# Swaps in a minibinder against a Planctomycetota molybdenum cofactor carrier

The target is a molybdenum cofactor carrier from Planctomycetota.

Target sequence: MGLGRSERLGDGQRRDLKIQVDSGSFCVVRQDIEHRAGQWRVISGGQTGVDRAALDAALQAGWSVGGWCPLHRRAEDGRIPPAYPLKETPARSYAVRTEWNVRDSDGTLVLVLDEISSGTQLTISAAGRLGKPCRIEYLQGPQGGAVAGRLPLTDGSFPSLAERVAGVVEWLRREDIRVLNIAGPRGSSSPEVYPEARQFVVRLLQQWKVAVAES

Starting binder sequence: MSLEEQRDALKAILADLEEQWDAYEEKYPPEITASLIGTPAHQILVNIEDPYEAAELELYLVRMEMEAEAAQ

Modelled complex:
Amino acid sequence: MGLGRSERLGDGQRRDLKIQVDSGSFCVVRQDIEHRAGQWRVISGGQTGVDRAALDAALQAGWSVGGWCPLHRRAEDGRIPPAYPLKETPARSYAVRTEWNVRDSDGTLVLVLDEISSGTQLTISAAGRLGKPCRIEYLQGPQGGAVAGRLPLTDGSFPSLAERVAGVVEWLRREDIRVLNIAGPRGSSSPEVYPEARQFVVRLLQQWKVAVAES
Amino acid sequence: MSLEEQRDALKAILADLEEQWDAYEEKYPPEITASLIGTPAHQILVNIEDPYEAAELELYLVRMEMEAEAAQ
């Protein structure tokens, strides 16, 4: 029904929740009702690695999903399967769809293993230029301090998955983010990133859903 | 070379790479790209994509610098 969500008027400064009553399969109704208010959504670019992990996790969780992909649904592993509900930009450019996803989100979460690639730097720079919230989360902790100067800056201890996810959920609340763009390196440049990002986003969406219900 | 000249040169490079990409995709439609990985045909695509991505990054940096100068 979802009417309890529309009745939570304490969030009156926000856009009205849309309630979709279309009939259909159980899964279709759940997805539309839980996220149809046009308020909570995950978008990404459809590339291998973090993008794909985020889309897979969100689809698995029944979350509203979207985003921009390049013309011809381009990704390094070929054509992005139609099951990902992405729209094509007019350009083959990864940079154009990256900027459009930042532009069309309320904020961007960047997931990286331990370093920021040049492609990931493009996302961060677009968020800064467009004045959009951007948060960087590291999926792996320090590797004995020997991994470049980046890892010793994390104060020596690496928070648990639950702690890192809770930090992101608080950020989402504080910045009033409802359409979340998730970005990060592609699989070829960061081969271990997909399973780590998928685990993170699965947990994130579980906790974000609870937090939204309690607000 | 001025920022405007750099921008225009990079746009010309990108336009040329777009033409090469169009020709590549007439011969090798995007639907078969995954099946070509590891072949010389796929290497032709990589040789278009890599400089394209590099030129786009450079163009973005030039535009940022132009915006910074305009704000002064």

Every structure and binding outcome here comes from prediction, and none from measurement.

Trial 1. With the swaps W21D, E56L and Y60S, the binder is predicted to bind more weakly than the starting design. Originally, W21 in the binder's first helix rests against target R74 and R92. In its third helix, E56 hydrogen-bonds to target S93 and Y60 lies against target L122. The variant cannot be placed reliably on the target, so its contacts are unknown. Losing aromatic surface and a polar anchor together is a plausible cause, but no single swap can be blamed. The starting sequence remains the working design.

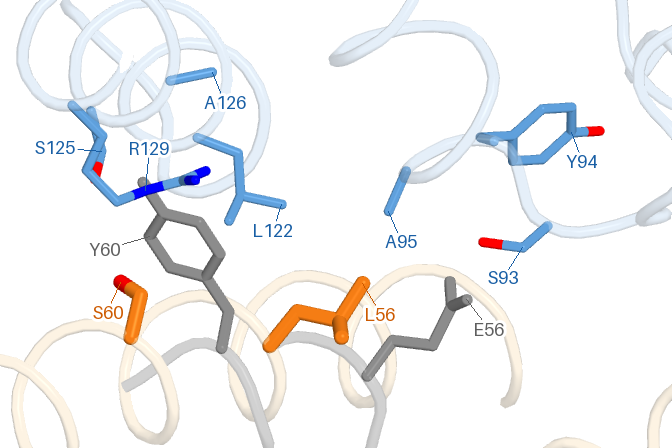
E56L and Y60S near target S93, A95 and L122, with old side chains in gray, new ones in orange and target residues in blue. Throughout, dashed lines are the polar contacts of just the one model drawn; the text follows the consensus of the predictions, so the two can differ.

Trial 2. R63E, in the binder's third helix, improves predicted binding by a large margin. The arginine has no stable contact with the target, and the glutamate only grazes target R129, while binder T33 loses its contact with target G78. These contacts hardly explain so large a gain. A reasonable inference is that removing a positive charge near target R129 relieves repulsion. E63 enters the working design.

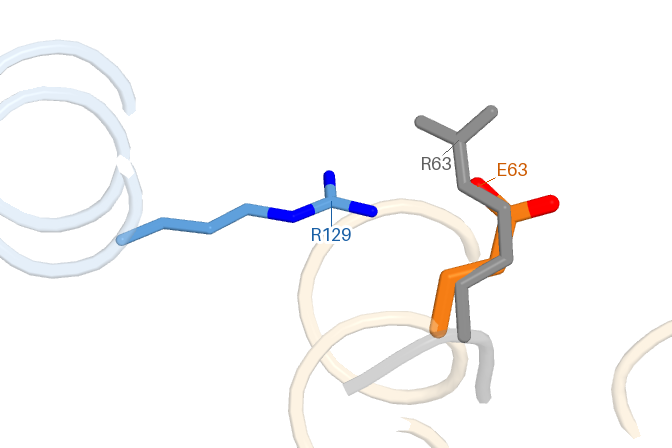
R63E beside target R129.

Trial 3. W21F, I37K and L61I together reduce predicted binding. The smaller ring of F21 still meets target R92 but no longer reaches R74. Binder I37, in a loop, lies against target D77, and the lysine makes no lasting contact despite its complementary charge. I61 loses the leucine's faint touch on target S125. Binder E56 gains hydrogen bonds to the backbone of target Y94 and A95, but binder P30, E49 and L57 each give up some packing. The cost may be spread across these changes, and all three swaps are dropped.

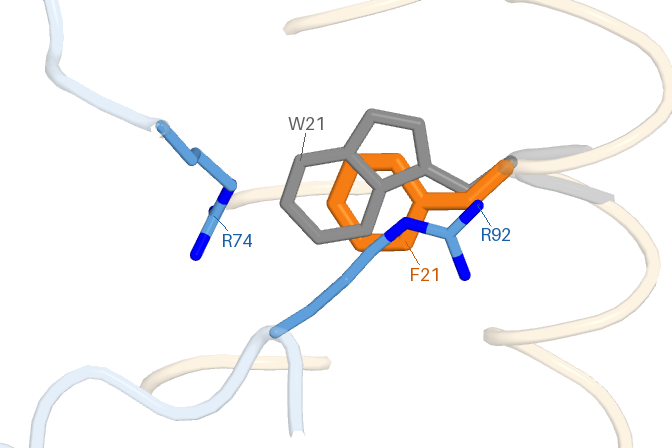
W21F near target R74 and R92, with the old binder laid onto the new pose.

Trial 4. The variant carrying S2T, W21M and E53Q is predicted to bind much more tightly. Binder position 2 has no stable target contact before or after. M21 stays against target R74 but leaves R92, and Q53 stays against target Y94 while giving up the glutamate's salt bridges to target R74 and R186. Binder E18 and E25 also lose their salt bridges to target R92, though E18 still leans on it. In the second helix, binder P30 moves from target H72 to R79, and T33 settles against target D77. The binder may simply sit better, but the contacts do not show which swap is responsible. All three are carried forward.

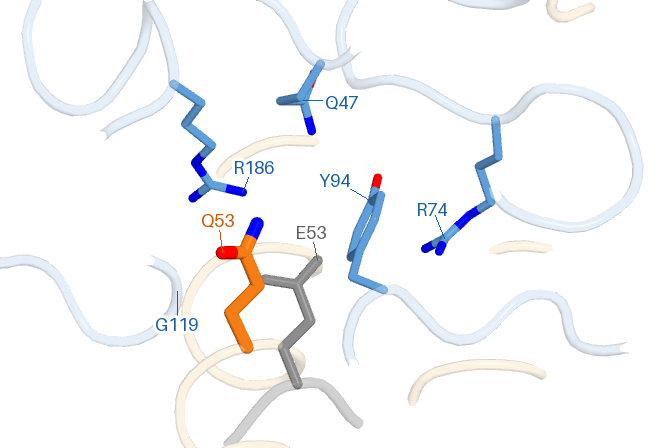
E53Q among target Q47, R74, Y94, G119 and R186.

Trial 5. Combining P30Y, V46D and D50Y sharply reduces predicted binding. Y30 spreads over target H72, R74 and R79, where the proline meets only R79. D46 loses the valine's contact with target S188. Y50 hydrogen-bonds to that serine, but at the price of the aspartate's salt bridge to target R186. The lost charge pair, the lost nonpolar contact and the removal of a rigid proline are all possible causes. The working design stays as it is.

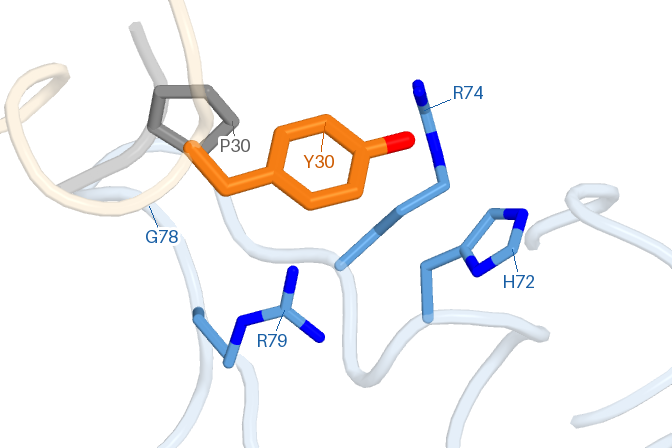
P30Y with target H72, R74, G78 and R79.

Trial 6. Predicted binding also falls steeply with H42S, E56D and E67R. Binder H42 hydrogen-bonds to the backbone of target E76, which the short serine fails to do. D56 preserves the hydrogen bonds to target S93 and the backbone of Y94 and A95, but its packing shifts from Y94 and A95 to S93. R67 replaces a salt bridge to target R129 with a glancing contact on target E99, and probably puts like charges close together. Binder A34 and I37 also let go of target D77, suggesting a looser hold on that loop. None of the swaps is kept.

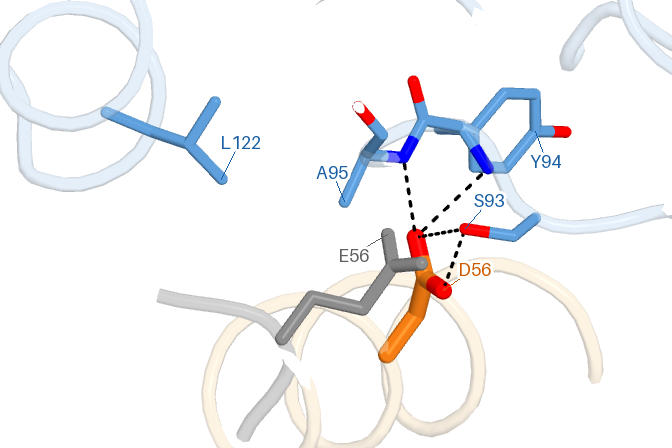
E56D next to target S93, Y94, A95 and L122.

Trial 7. E18K alone gives a binder predicted to bind far more weakly. The glutamate, in the first helix, lies against target R92, whereas the lysine only brushes it. Binder E25 regains a salt bridge to that arginine, but binder Y52 and E56 both lose their packing against target Y94. The likely reason for the loss is that a positive side chain is unwelcome beside target R92, with the disturbance spreading to nearby contacts. E18 stays.

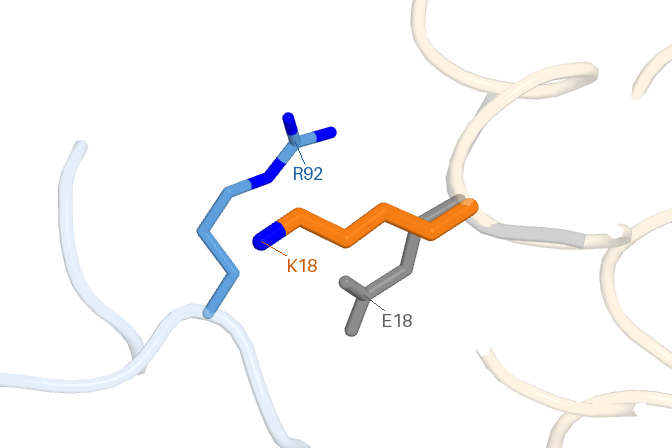
E18K beside target R92.

Trial 8. E18Q, E49M and L61E leave predicted binding essentially unchanged. Q18 remains against target R92 and adds a hydrogen bond to target R74, while binder M21 loses contact with R74. Binder E49 has a salt bridge to target R74 and a hydrogen bond to Y94, and the methionine trades these for nonpolar contact with target E76, Y94 and R186. E61, like the leucine, is only at the fringe of the interface. Gains and losses could be cancelling, but position 18 seems to accept a neutral side chain more readily than a positive one. The working design is retained.

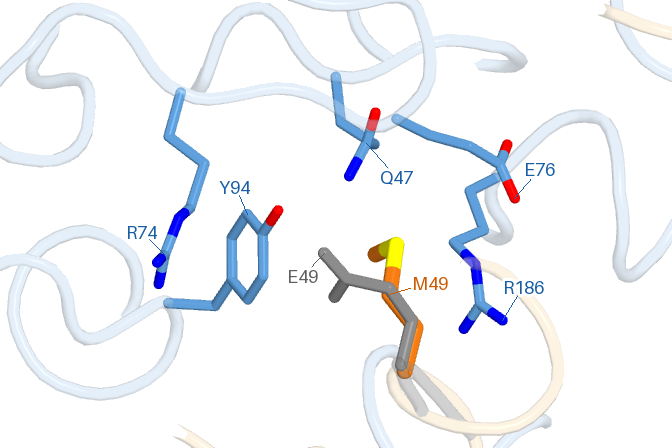
E49M among target Q47, R74, E76, Y94 and R186.

Trial 9. A34L, Y60F and M64L bring a large reduction in predicted binding. In the working design, the backbone of binder A34 hydrogen-bonds to that of target D77, and binder M64 rests on target R129. Binder Y60 lies among target L122, S125 and A126 and hydrogen-bonds to target E99 and R129. The variant has no dependable modelled position, so any explanation is tentative. Phenylalanine lacks the hydroxyl for those side-chain hydrogen bonds, and leucine at 34 might crowd a close backbone approach. The swaps are discarded.

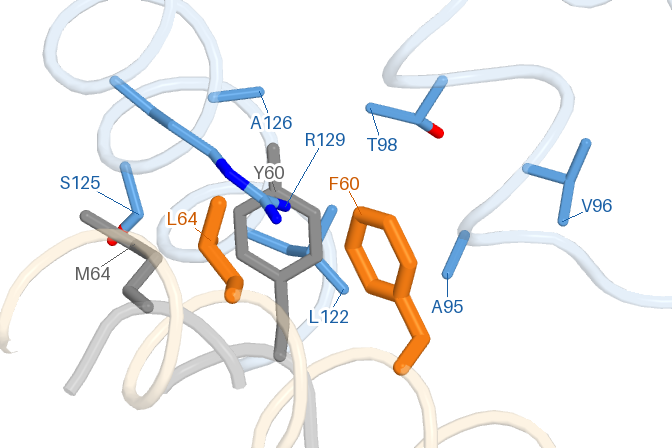
Y60F and M64L near target L122, S125, A126 and R129, with the variant laid onto the earlier design's pose.

Trial 10. With E31Y, V46T and E67D, the binder is predicted to bind more weakly. Y31 forfeits the glutamate's salt bridge to target R79, and neighboring binder P30 loses that arginine too. T46 is close to valine in size but more polar, and it does not keep the contact with target S188. D67 maintains the salt bridge to target R129 despite being shorter. The contacts therefore point toward positions 31 and 46, without separating them. Nothing is carried forward.

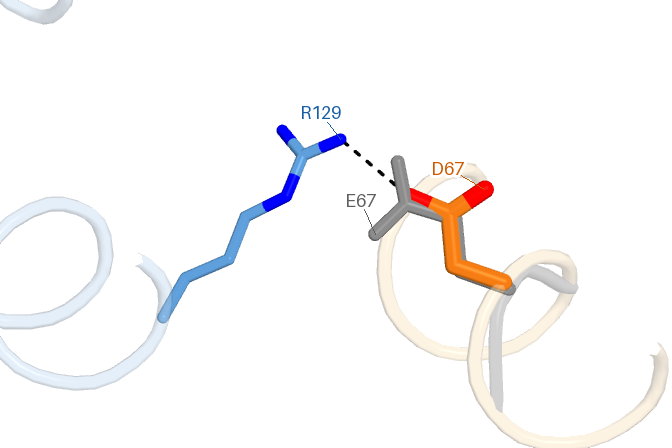
E67D beside target R129.

Trial 11. Q53W makes no appreciable difference to predicted binding. The glutamine lies against target Y94, and the tryptophan keeps that contact while extending to target G119 and R186. There appears to be room for a large ring at this point on the third helix, yet filling it brings no predicted benefit. Perhaps the added surface only offsets the cost of covering a partly polar site. The working design keeps Q53.

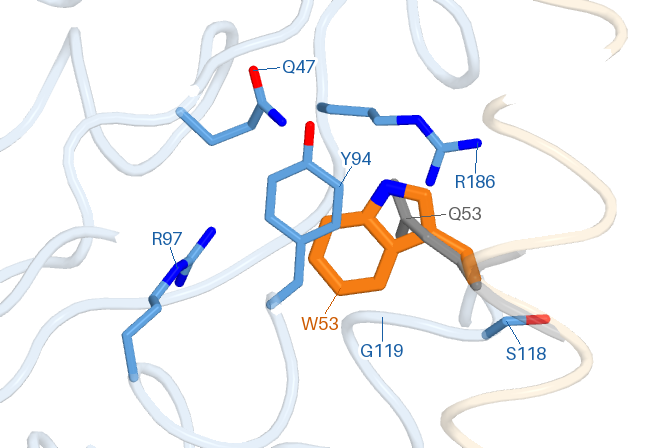
Q53W with target Y94, G119, R186 and their neighbors.

Trial 12. The single swap L57H greatly reduces predicted binding. Binder L57 nestles against S118, Q121 and L122 on a target helix. The histidine keeps Q121 and L122, loses S118 and forms a hydrogen bond to target S125. That bond evidently does not compensate, probably because a flat, polar ring fits this patch less well than a branched hydrocarbon and costs more to remove from water. L57 is retained.

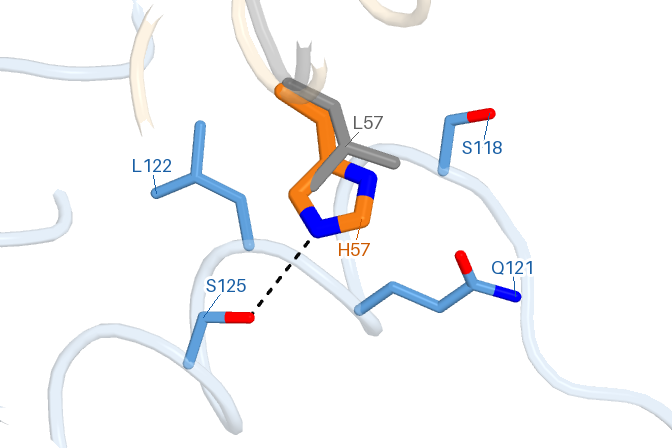
L57H against target S118, Q121, L122 and S125.

Trial 13. The set E31T, E49D and Y60M is predicted to bind much more weakly. T31 loses the salt bridge to target R79, and binder P30 again parts from that residue. D49 keeps the salt bridge to target R74 and the hydrogen bond to Y94, but it no longer lies against Y94, and neither do binder Y52 and E56. M60 covers much of the tyrosine's patch without its hydrogen bonds to target E99 and R129. A new salt bridge from binder E63 to target R129 does not rescue the variant. The result fits a need for tyrosine at 60, although the other swaps may contribute, and the set is rejected.

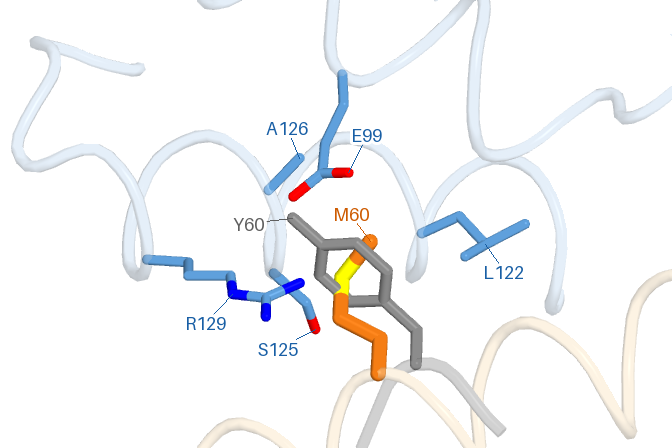
Y60M among target E99, L122, S125, A126 and R129.

Trial 14. Predicted binding is strongly reduced by I37G, V46K and A54F. G37 has no side chain to lay against target D77, and the hydrogen bonds from binder A34 and H42 to the backbone of target D77 and E76 disappear as well. K46 loses contact with target S188 and brings positive charge near target R186. F54 finds no stable partner, where the alanine just reaches target S118, and binder Y60 slips off target L122. Extra loop flexibility, repulsion and misplaced bulk could each play a part. The working design does not change.

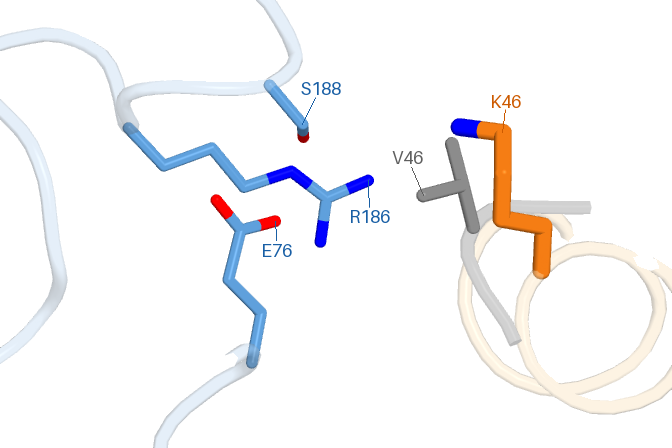
V46K near target E76, R186 and S188.

Trial 15. P30I on its own reduces predicted binding. The isoleucine keeps the proline's contact with target R79 and adds target G78, while binder M21 loses target R74. The local contacts do not account for the decline. Proline may help by fixing the backbone at the start of the second helix, which would also fit the weaker prediction for the variant containing P30Y. The proline stays.

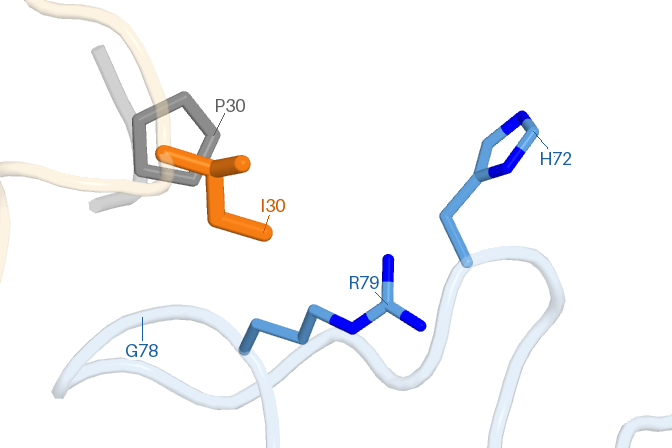
P30I beside target H72, G78 and R79.

Trial 16. E49M, Q53E and E63G together improve predicted binding. M49 gives up the glutamate's polar bonds to target R74 and Y94 and lies against Y94 and R186. The restored E53 leaves target Y94, meets G119 and forms a salt bridge to R186. Binder position 63 has no stable contact before or after. Binder E18 now forms salt bridges to both target R74 and R92, as M21 leaves R74.

Since E49M also appears in a variant with unchanged predicted binding, and E53Q in a much improved one, these positions probably depend on their surroundings. The tolerance of glycine at 63 suggests that the earlier gain there comes mainly from removing arginine. All three swaps join the working design.

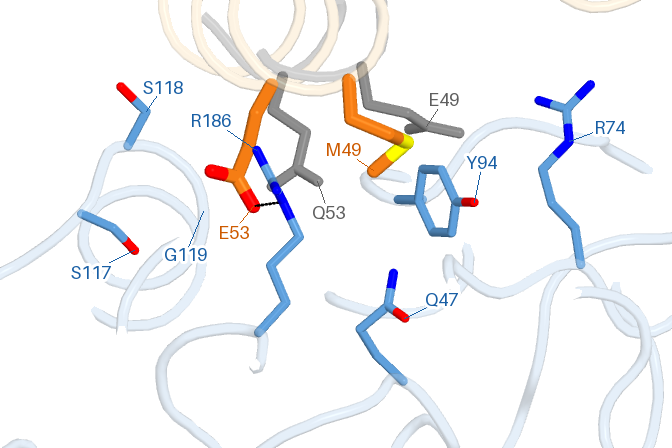
Q53E and E49M near target R74, Y94, G119 and R186.

Trial 17. After V46I, predicted binding is about the same. The isoleucine preserves the valine's contact with target S188 and also reaches target E76, as does binder M49. Unlike aspartate, threonine and lysine, it keeps hold of the serine, which suggests that this position suits a branched nonpolar side chain. The extra carbon offers no clear advantage, so V46 remains.

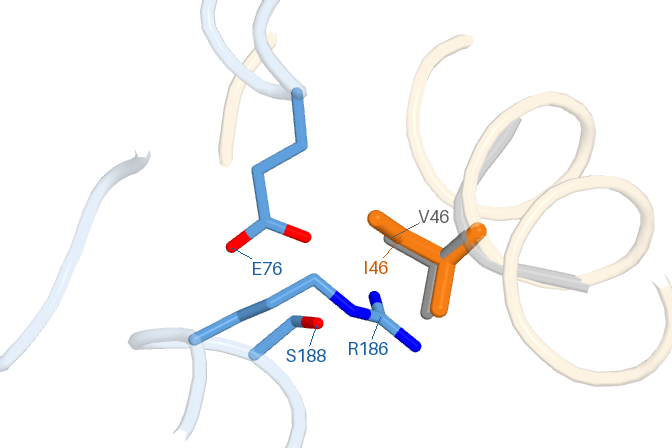
V46I with target E76, R186 and S188.

The best design overall is the one from trial 16. It differs from the start by S2T, W21M, E49M and R63G, and is predicted to bind much more tightly, with a confidently modelled interface.

Final binder sequence: MTLEEQRDALKAILADLEEQMDAYEEKYPPEITASLIGTPAHQILVNIMDPYEAAELELYLVGMEMEAEAAQ

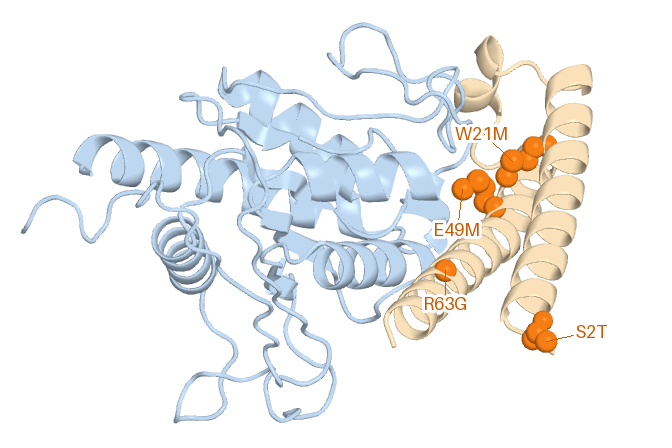
The whole final complex, with the target in pale blue, the binder in pale orange and the side chains that differ from the start as orange spheres.

The predictions favor a binder that meets this target's arginines with acidic side chains. Binder E18 pairs with target R74 and R92, D22 with R92, E31 with R79, D50 and E53 with R186, and E67 with R129. Not every pair seems essential, as neutral residues at 18 and 53 appear without a predicted loss. The firmer lesson is to avoid positive charge at binder positions 18 and 63, and probably at 46 and 67.

Along the third helix, the predictions favor leucine at 57 against target S118, Q121 and L122, and valine or isoleucine at 46 against target S188. Binder M49 and Y52 cover target Y94, and M64 rests on target R129. Y60 and E56 combine packing with hydrogen bonds, the former to target E99 and R129 and the latter to target S93 through A95. Every variant that replaces either is predicted to bind more weakly, though always with other swaps present.

At the target loop from E76 to R79, the predictions favor keeping binder P30, along with A34, I37 and H42 and the backbone hydrogen bonds around them. Avoid a polar ring at binder position 57, and do not expect added bulk or contact alone to help, since larger side chains at 30, 46 and 53 touch more of the target without improving predicted binding.